Substitutions in an antibody Fv designed against bacterial acylphosphatase

The target, a bacterial acylphosphatase: MQGAVLIEARRIRVTGRVQGVGFRYFSCEQARRQGLLGWVQNEPDGAVTGWLQGNTEAVQRMLLWLEQGPDAARVLLLEVETCELDPGLQGFDIRR

The starting antibody Fv: VH: QVQLKQSGPGLVQPSQSLSITCTVSGFSFIFYTIHWVRQSPGKGLEWLGLINRRGNTAYSPAFISRLSISEDNSKSQVFFKMNSLQADDTAIYFCARTKILDGKSNFVYWGQGTSVTVSS VL: DIVMTQSQKFMSTTVGDRVSITCKASQNINNYLAWYQQKPGQSPKLLIYSASNRNTGVPDRFTGSGSGTDFTLTISNMQSEDLADYFCQQSYKPLSPTFGGGTKLEIK

The site of interest lies mostly on target strands, at R10 to R13, T15, E43, T49 and L76 to T82. It also takes in helical Q60, L63, L64 and E67, and loop residues P44 and D45. Antibody residues are marked HC for the heavy chain or LC for the light chain, and unmarked residues belong to the target. Numbering is sequential along each chain. Every structure and outcome here is a computational prediction, and none comes from an assay. Each mutant is made from, and compared with, the best design so far, called the template.

What happens when HC G103R puts a long, positive side chain into CDR-H3?

Result: The mutant ranks about level with the template, which stays as it is. Neither can be placed on the target with confidence, so there are no reliable contacts to compare.

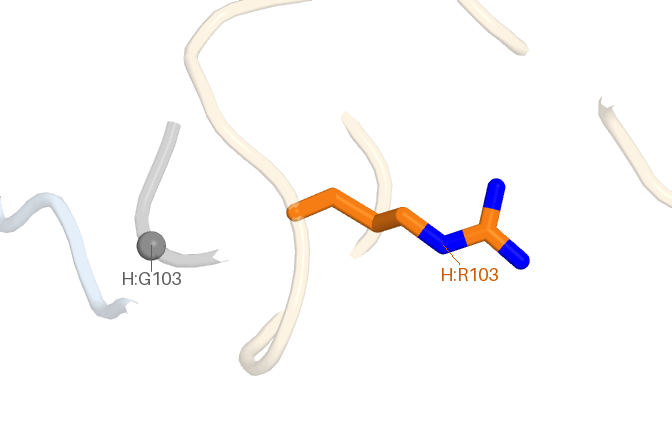
HC G103R, with the old binder laid onto the new pose, the old residue gray and the new orange; target residues, blue in close-ups, are too distant to be drawn here. Only one of the repeated predictions is pictured each time, with dashes for its possible hydrogen bonds; the discussion ignores those that don't recur across predictions.

How does the design respond to LC L95S, which trades a hydrophobic CDR-L3 side chain for a small polar one?

Result: It ranks worse, and leucine stays. The binding position is uncertain before and after, so contacts cannot explain the drop.

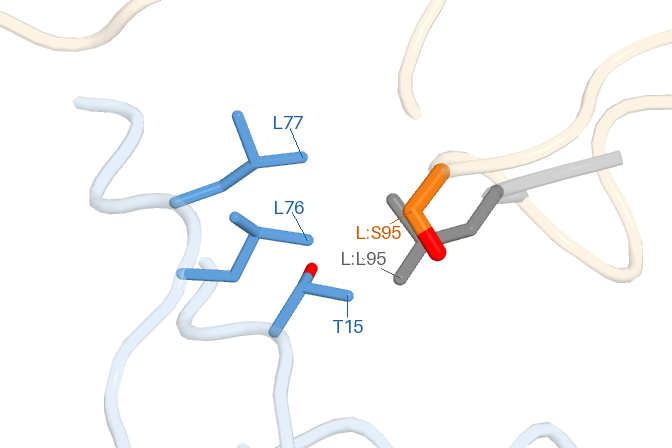
LC L95S with target T15, L76 and L77.

What about HC R53S + LC L95A, which removes a charge from CDR-H2 and shortens that same leucine?

Result: A predicted loss, again without a dependable pose. Both mutants that shrink LC L95 fall behind, which hints that its bulk matters, but HC R53S could be responsible here.

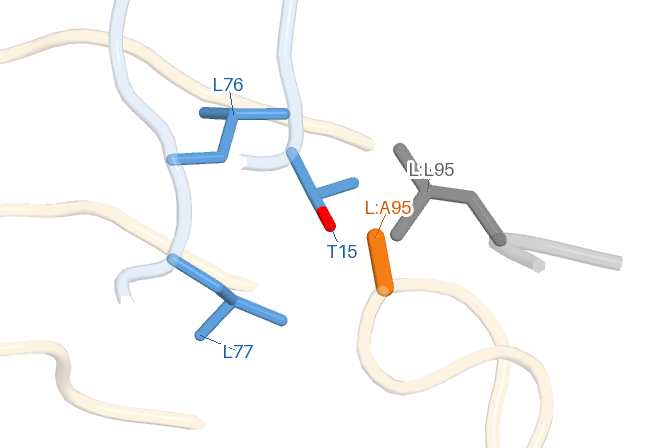
LC L95A with target T15, L76 and L77.

Suppose CDR-H2, CDR-H3 and CDR-L3 change together, through HC L50Y + HC S105K + LC Y92M. Where does that leave the design?

Result: It underperforms in silico and is set aside. One ring is added, another is removed and a charge appears, but with no settled placement their effects cannot be traced.

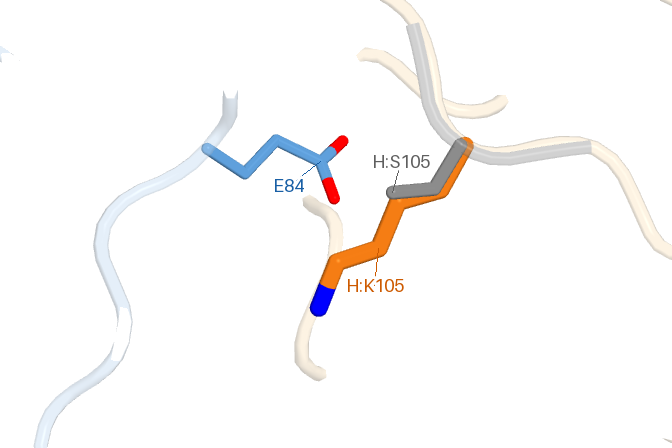
HC S105K with target E84, the old binder laid onto the new pose.

What do two extra positive charges in CDR-H3, HC T98K + HC G103R, do?

Result: The pair is expected to hurt. Since HC G103R alone makes little difference, suspicion falls on the lysine or on the two charges together. The pose is too uncertain to say more.

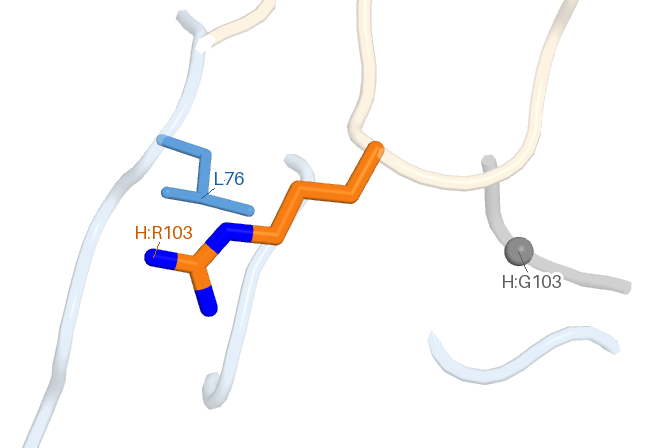
HC G103R with target L76, the old binder overlaid on the new pose.

HC N52D + HC R54F + HC G103A makes CDR-H2 less positive and more aromatic, and adds a methyl group to CDR-H3. Which way does it go?

Result: This mutant ranks worse, with no trustworthy interface to show why. The starting design is still the template.

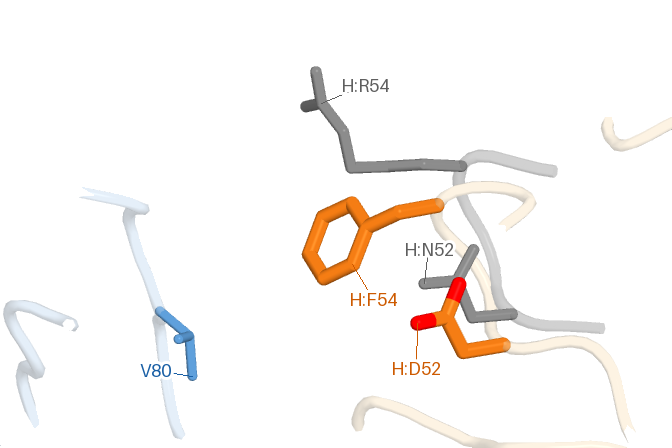
HC N52D + HC R54F with target V80, the old binder laid onto the new pose.

What comes of HC F31Y, which adds a hydroxyl to an aromatic ring in CDR-H1?

Result: A predicted gain, and the mutant becomes the template. The antibody now takes a well-defined position on the target. The ring of HC Y31 lies against L63, E67, L78 and V80, where helix meets strand, and the residue hydrogen bonds to E67. Tyrosine plausibly suits a hydrophobic patch with an acid at its rim, since it offers a hydrogen bond donor that the phenylalanine side chain lacks.

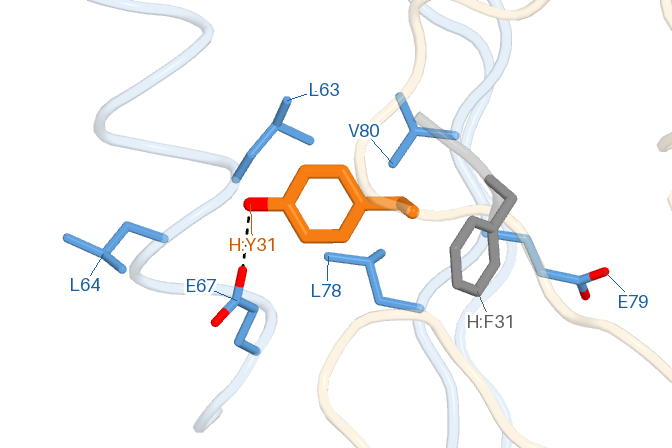
HC F31Y with target L63, L64, E67, L78, E79 and V80, the old binder laid onto the new pose.

In CDR-L1, how does the smaller, more polar ring of LC Y32H compare?

Result: It ranks worse, so tyrosine is retained. LC Y32 rests against both P44 and D45 in the target loop, whereas histidine reaches only D45. Aromatic rings stack well on proline, and losing that contact is the likely cost.

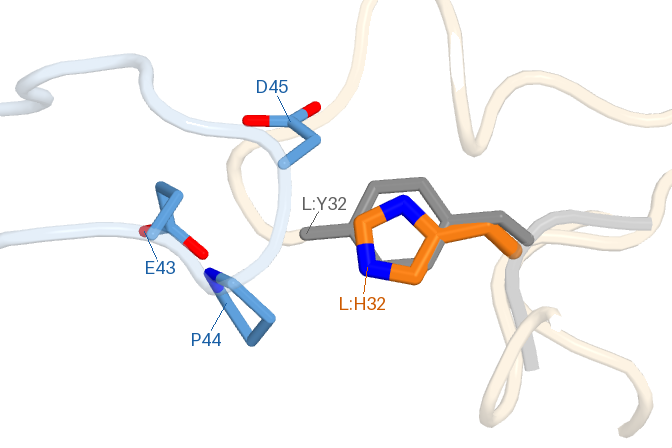
LC Y32H with target E43, P44 and D45.

What if LC P94A takes a rigid proline out of CDR-L3?

Result: The mutant outperforms the template in silico and replaces it. The proline only grazes R13, T15 and D45, and the alanine only grazes R13, so direct contacts explain little. Nearby, however, LC Y92 comes to rest against D45. A freer backbone may let the loop settle more closely on the target.

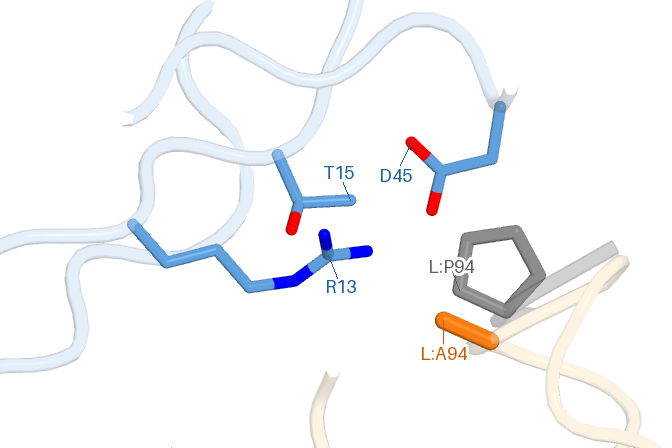
LC P94A with target R13, T15 and D45.

HC I100V + LC Y32L trims one carbon from CDR-H3 and makes the CDR-L1 tyrosine aliphatic. What follows?

Result: A large predicted loss, and neither substitution is kept. In the template, HC I100 spans two strands, touching R11, I12, R13, E79 and E81, with a backbone hydrogen bond to E81. The valine touches only V80. LC Y32 sits against P44 and D45 and hydrogen bonds to the D45 backbone, while the leucine holds no lasting contact.

The whole antibody shifts. HC Y31 leaves V80, and HC L50 and HC N52 leave L77. HC N52 and HC N56 find hydrogen bonds to the V75 backbone, but HC K104 ends up near R13, a like charge. Either substitution, or both, could have loosened an anchor.

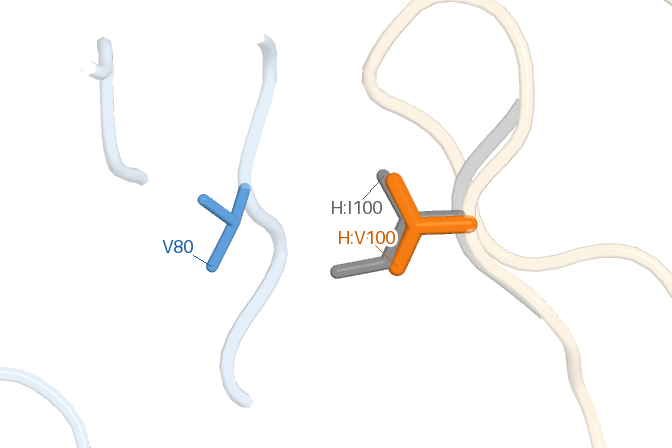
HC I100V with target V80, the old binder overlaid on the new pose.

How does HC L50F + LC K93G fare, with a ring added to CDR-H2 and a lysine side chain removed from CDR-L3?

Result: It ranks better, and both substitutions enter the template. HC F50 lies against L77, as the leucine does before it. LC K93 has no stable partner on the target, but LC G93 makes a backbone hydrogen bond to D45. Around it, LC Y32 gains a hydrogen bond to D45, and LC Y92 both touches P44 and bonds to its backbone. In exchange, HC N52 loses L77 and HC R97 loses a salt bridge with E81. Glycine may let the light chain fit the target loop more snugly, though its share cannot be separated from that of the phenylalanine.

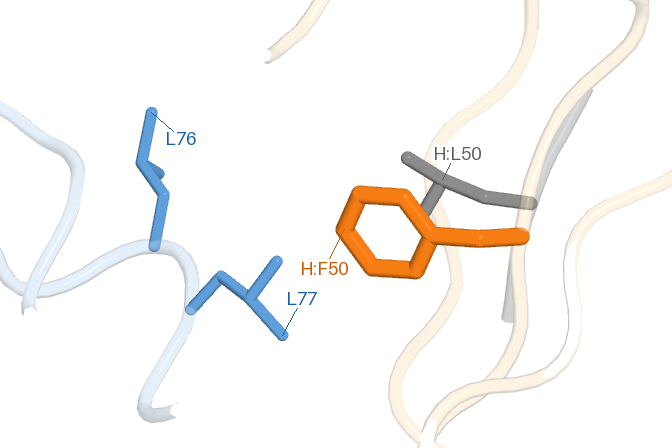
HC L50F with target L76 and L77.

What is the effect of HC R53H, a shorter and mostly neutral side chain in CDR-H2?

Result: The ranking is essentially unchanged, and the template keeps arginine. Histidine hydrogen bonds to E67, where arginine makes no consistent target contact. The new bond may only repay the cost of taking water away from its two partners.

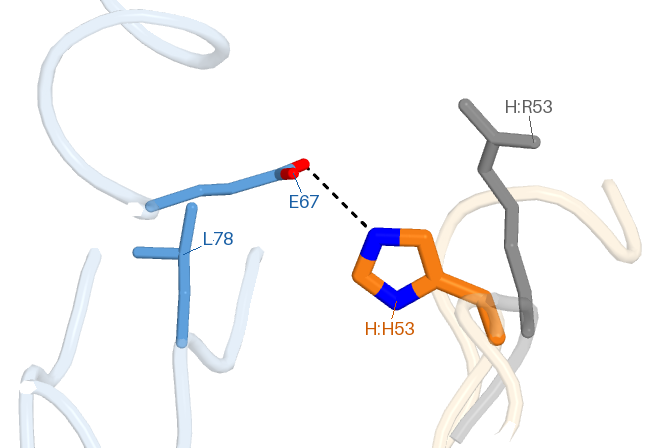
HC R53H with target E67 and L78.

What happens when LC Y32W + LC G93L enlarges a residue in each of CDR-L1 and CDR-L3?

Result: The mutant ranks far worse and is dropped. It can no longer be positioned reliably, whereas the template has LC Y32 against P44 and D45, and hydrogen bonds to D45 from both LC Y32 and the LC G93 backbone. Crowding around the target loop is a reasonable guess, as is the loss of glycine's flexibility, but neither substitution is tested alone.

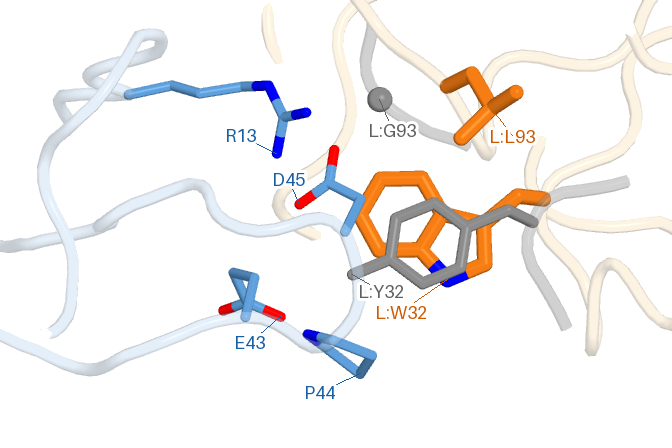
LC Y32W + LC G93L with target R13, E43, P44 and D45.

And HC I30T, which makes a CDR-H1 side chain smaller and more polar?

Result: It is expected to hurt, so isoleucine stays. HC I30 has no persistent target contact, and the threonine merely brushes R10. Elsewhere, HC K99 loses its contact with E81. The effect appears indirect, perhaps because isoleucine helps hold the heavy chain loops in shape.

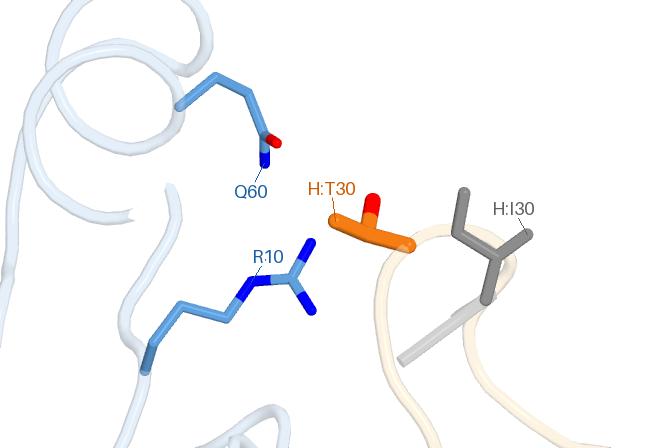
HC I30T with target R10 and Q60.

HC F29L + HC F50M + HC S105T alters all three heavy chain CDRs, removing two rings and adding a methyl group to a serine. How does it rank?

Result: It underperforms in silico by a wide margin, and the template stands. HC F29 lies against R10 and V80, but leucine keeps hold of neither. Methionine only skims L77, the partner of HC F50. HC T105 preserves the serine's hydrogen bonds to R13 and E79 and adds packing against E79. The antibody also moves, parting HC Y31 from V80 and LC L95 from T15, and breaking the salt bridge between HC R54 and E67. The lost rings look likelier causes than the threonine, although the three are not separated.

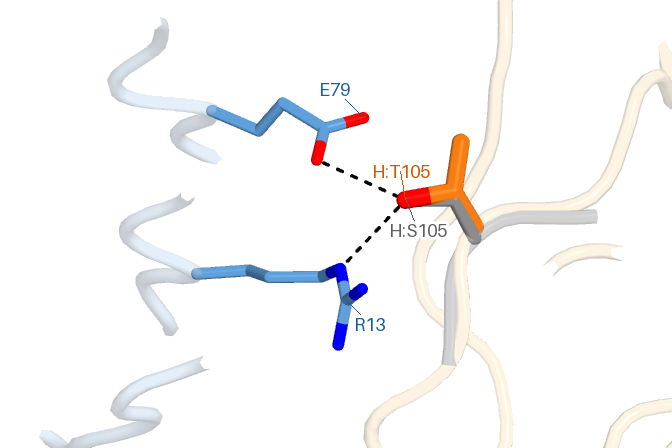
HC S105T with target R13 and E79.

What does a positive charge in CDR-L3, from LC S91R, bring?

Result: A predicted loss, so serine remains. LC S91 makes only glancing contact with R13 and D45. Arginine forms a salt bridge with E79, but HC S105 loses its hydrogen bond to R13. The arginine may be disturbing a polar network that CDR-H3 already makes with R13 and E79.

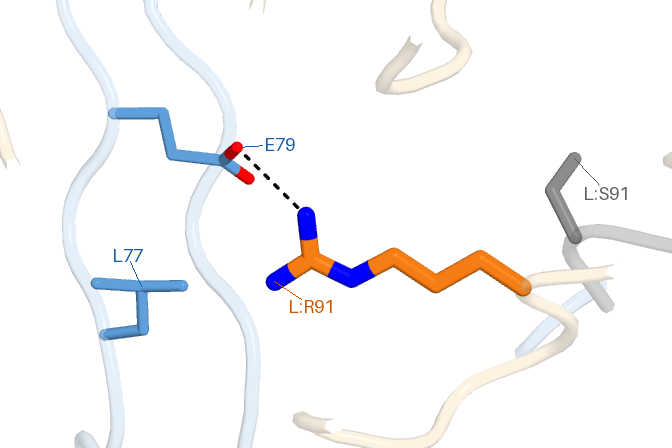
LC S91R with target L77 and E79.

How does the design take HC Y31A, which leaves a methyl group at this CDR-H1 position?

Result: It ranks worse and is not carried forward. Tyrosine touches L63 and V80 and hydrogen bonds to E67, while alanine maintains none of these contacts. It is presumably too short to cover the hydrophobic patch.

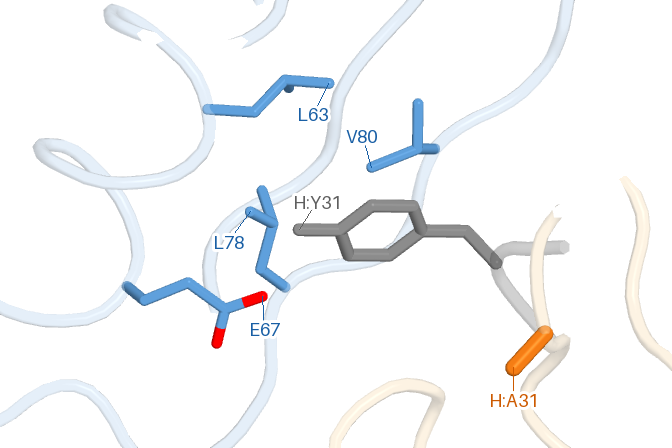
HC Y31A with target L63, E67, L78 and V80.

What about HC Y31I + HC Y32W + HC R53H, with a branched side chain and a larger ring in CDR-H1, and histidine in CDR-H2?

Result: The combination is expected to help and becomes the template. HC I31 gives up the tyrosine's hydrogen bond to E67, but touches L78 as well as L63 and V80. HC H53 bonds to E67, which the arginine does not. Neither HC Y32 nor HC W32 has a steady hold on the target.

One reading is a division of labour, with isoleucine covering the hydrophobic patch and histidine serving the acid. That would fit HC R53H making no difference while HC Y31 already bonds to E67. It remains an inference, and an indirect contribution from the tryptophan is possible.

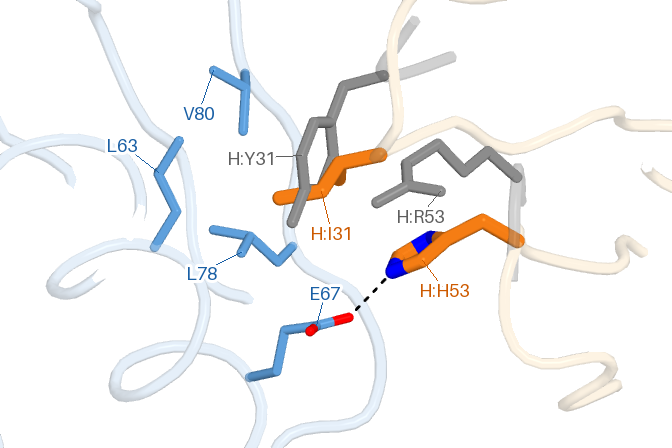
HC Y31I + HC R53H with target L63, E67, L78 and V80.

This mutant is the best design overall. It ranks far better than the start and has a confidently predicted interface. Relative to the start, it carries HC F31I + HC Y32W + HC L50F + HC R53H + LC K93G + LC P94A.

The final sequence: VH: QVQLKQSGPGLVQPSQSLSITCTVSGFSFIIWTIHWVRQSPGKGLEWLGFINHRGNTAYSPAFISRLSISEDNSKSQVFFKMNSLQADDTAIYFCARTKILDGKSNFVYWGQGTSVTVSS VL: DIVMTQSQKFMSTTVGDRVSITCKASQNINNYLAWYQQKPGQSPKLLIYSASNRNTGVPDRFTGSGSGTDFTLTISNMQSEDLADYFCQQSYGALSPTFGGGTKLEIK

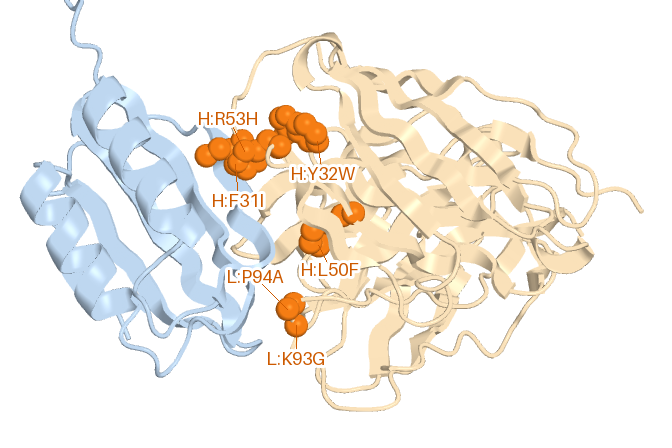
The whole final complex, with the target pale blue, the binder pale orange and side chains that differ from the start as orange spheres.

So what does this target want from a binder? On its hydrophobic surface, the predictions favor substantial side chains. HC position 31 covers L63, L78 and V80, with tyrosine preferred to phenylalanine or alanine, and isoleucine serving in the best design, where HC H53 and HC R54 engage E67. HC F50 and HC T33 cover L77, while LC L95 meets L76 and HC F29 lies along R10.

Across the charged strands, the models favor keeping CDR-H3 as it starts. HC I100 bridges R11 to R13 and E79 and E81, and HC K99 lies against E81. Small residues supply hydrogen bonds: HC T98 to E79, the HC G103 backbone to R13, and HC S105 to both. At P44 and D45, the favored arrangement is two tyrosines, LC Y32 and LC Y92, with small residues alongside at LC G93 and LC A94.

The predictions argue against shrinking HC I30 or LC L95, replacing LC Y32, or putting arginine at LC position 91. The largest predicted losses come from combined substitutions that trim several packing residues or add bulk beside the target loop. A new hydrogen bond or salt bridge is not enough by itself, and the favored designs add such bonds while keeping most of the surrounding packing.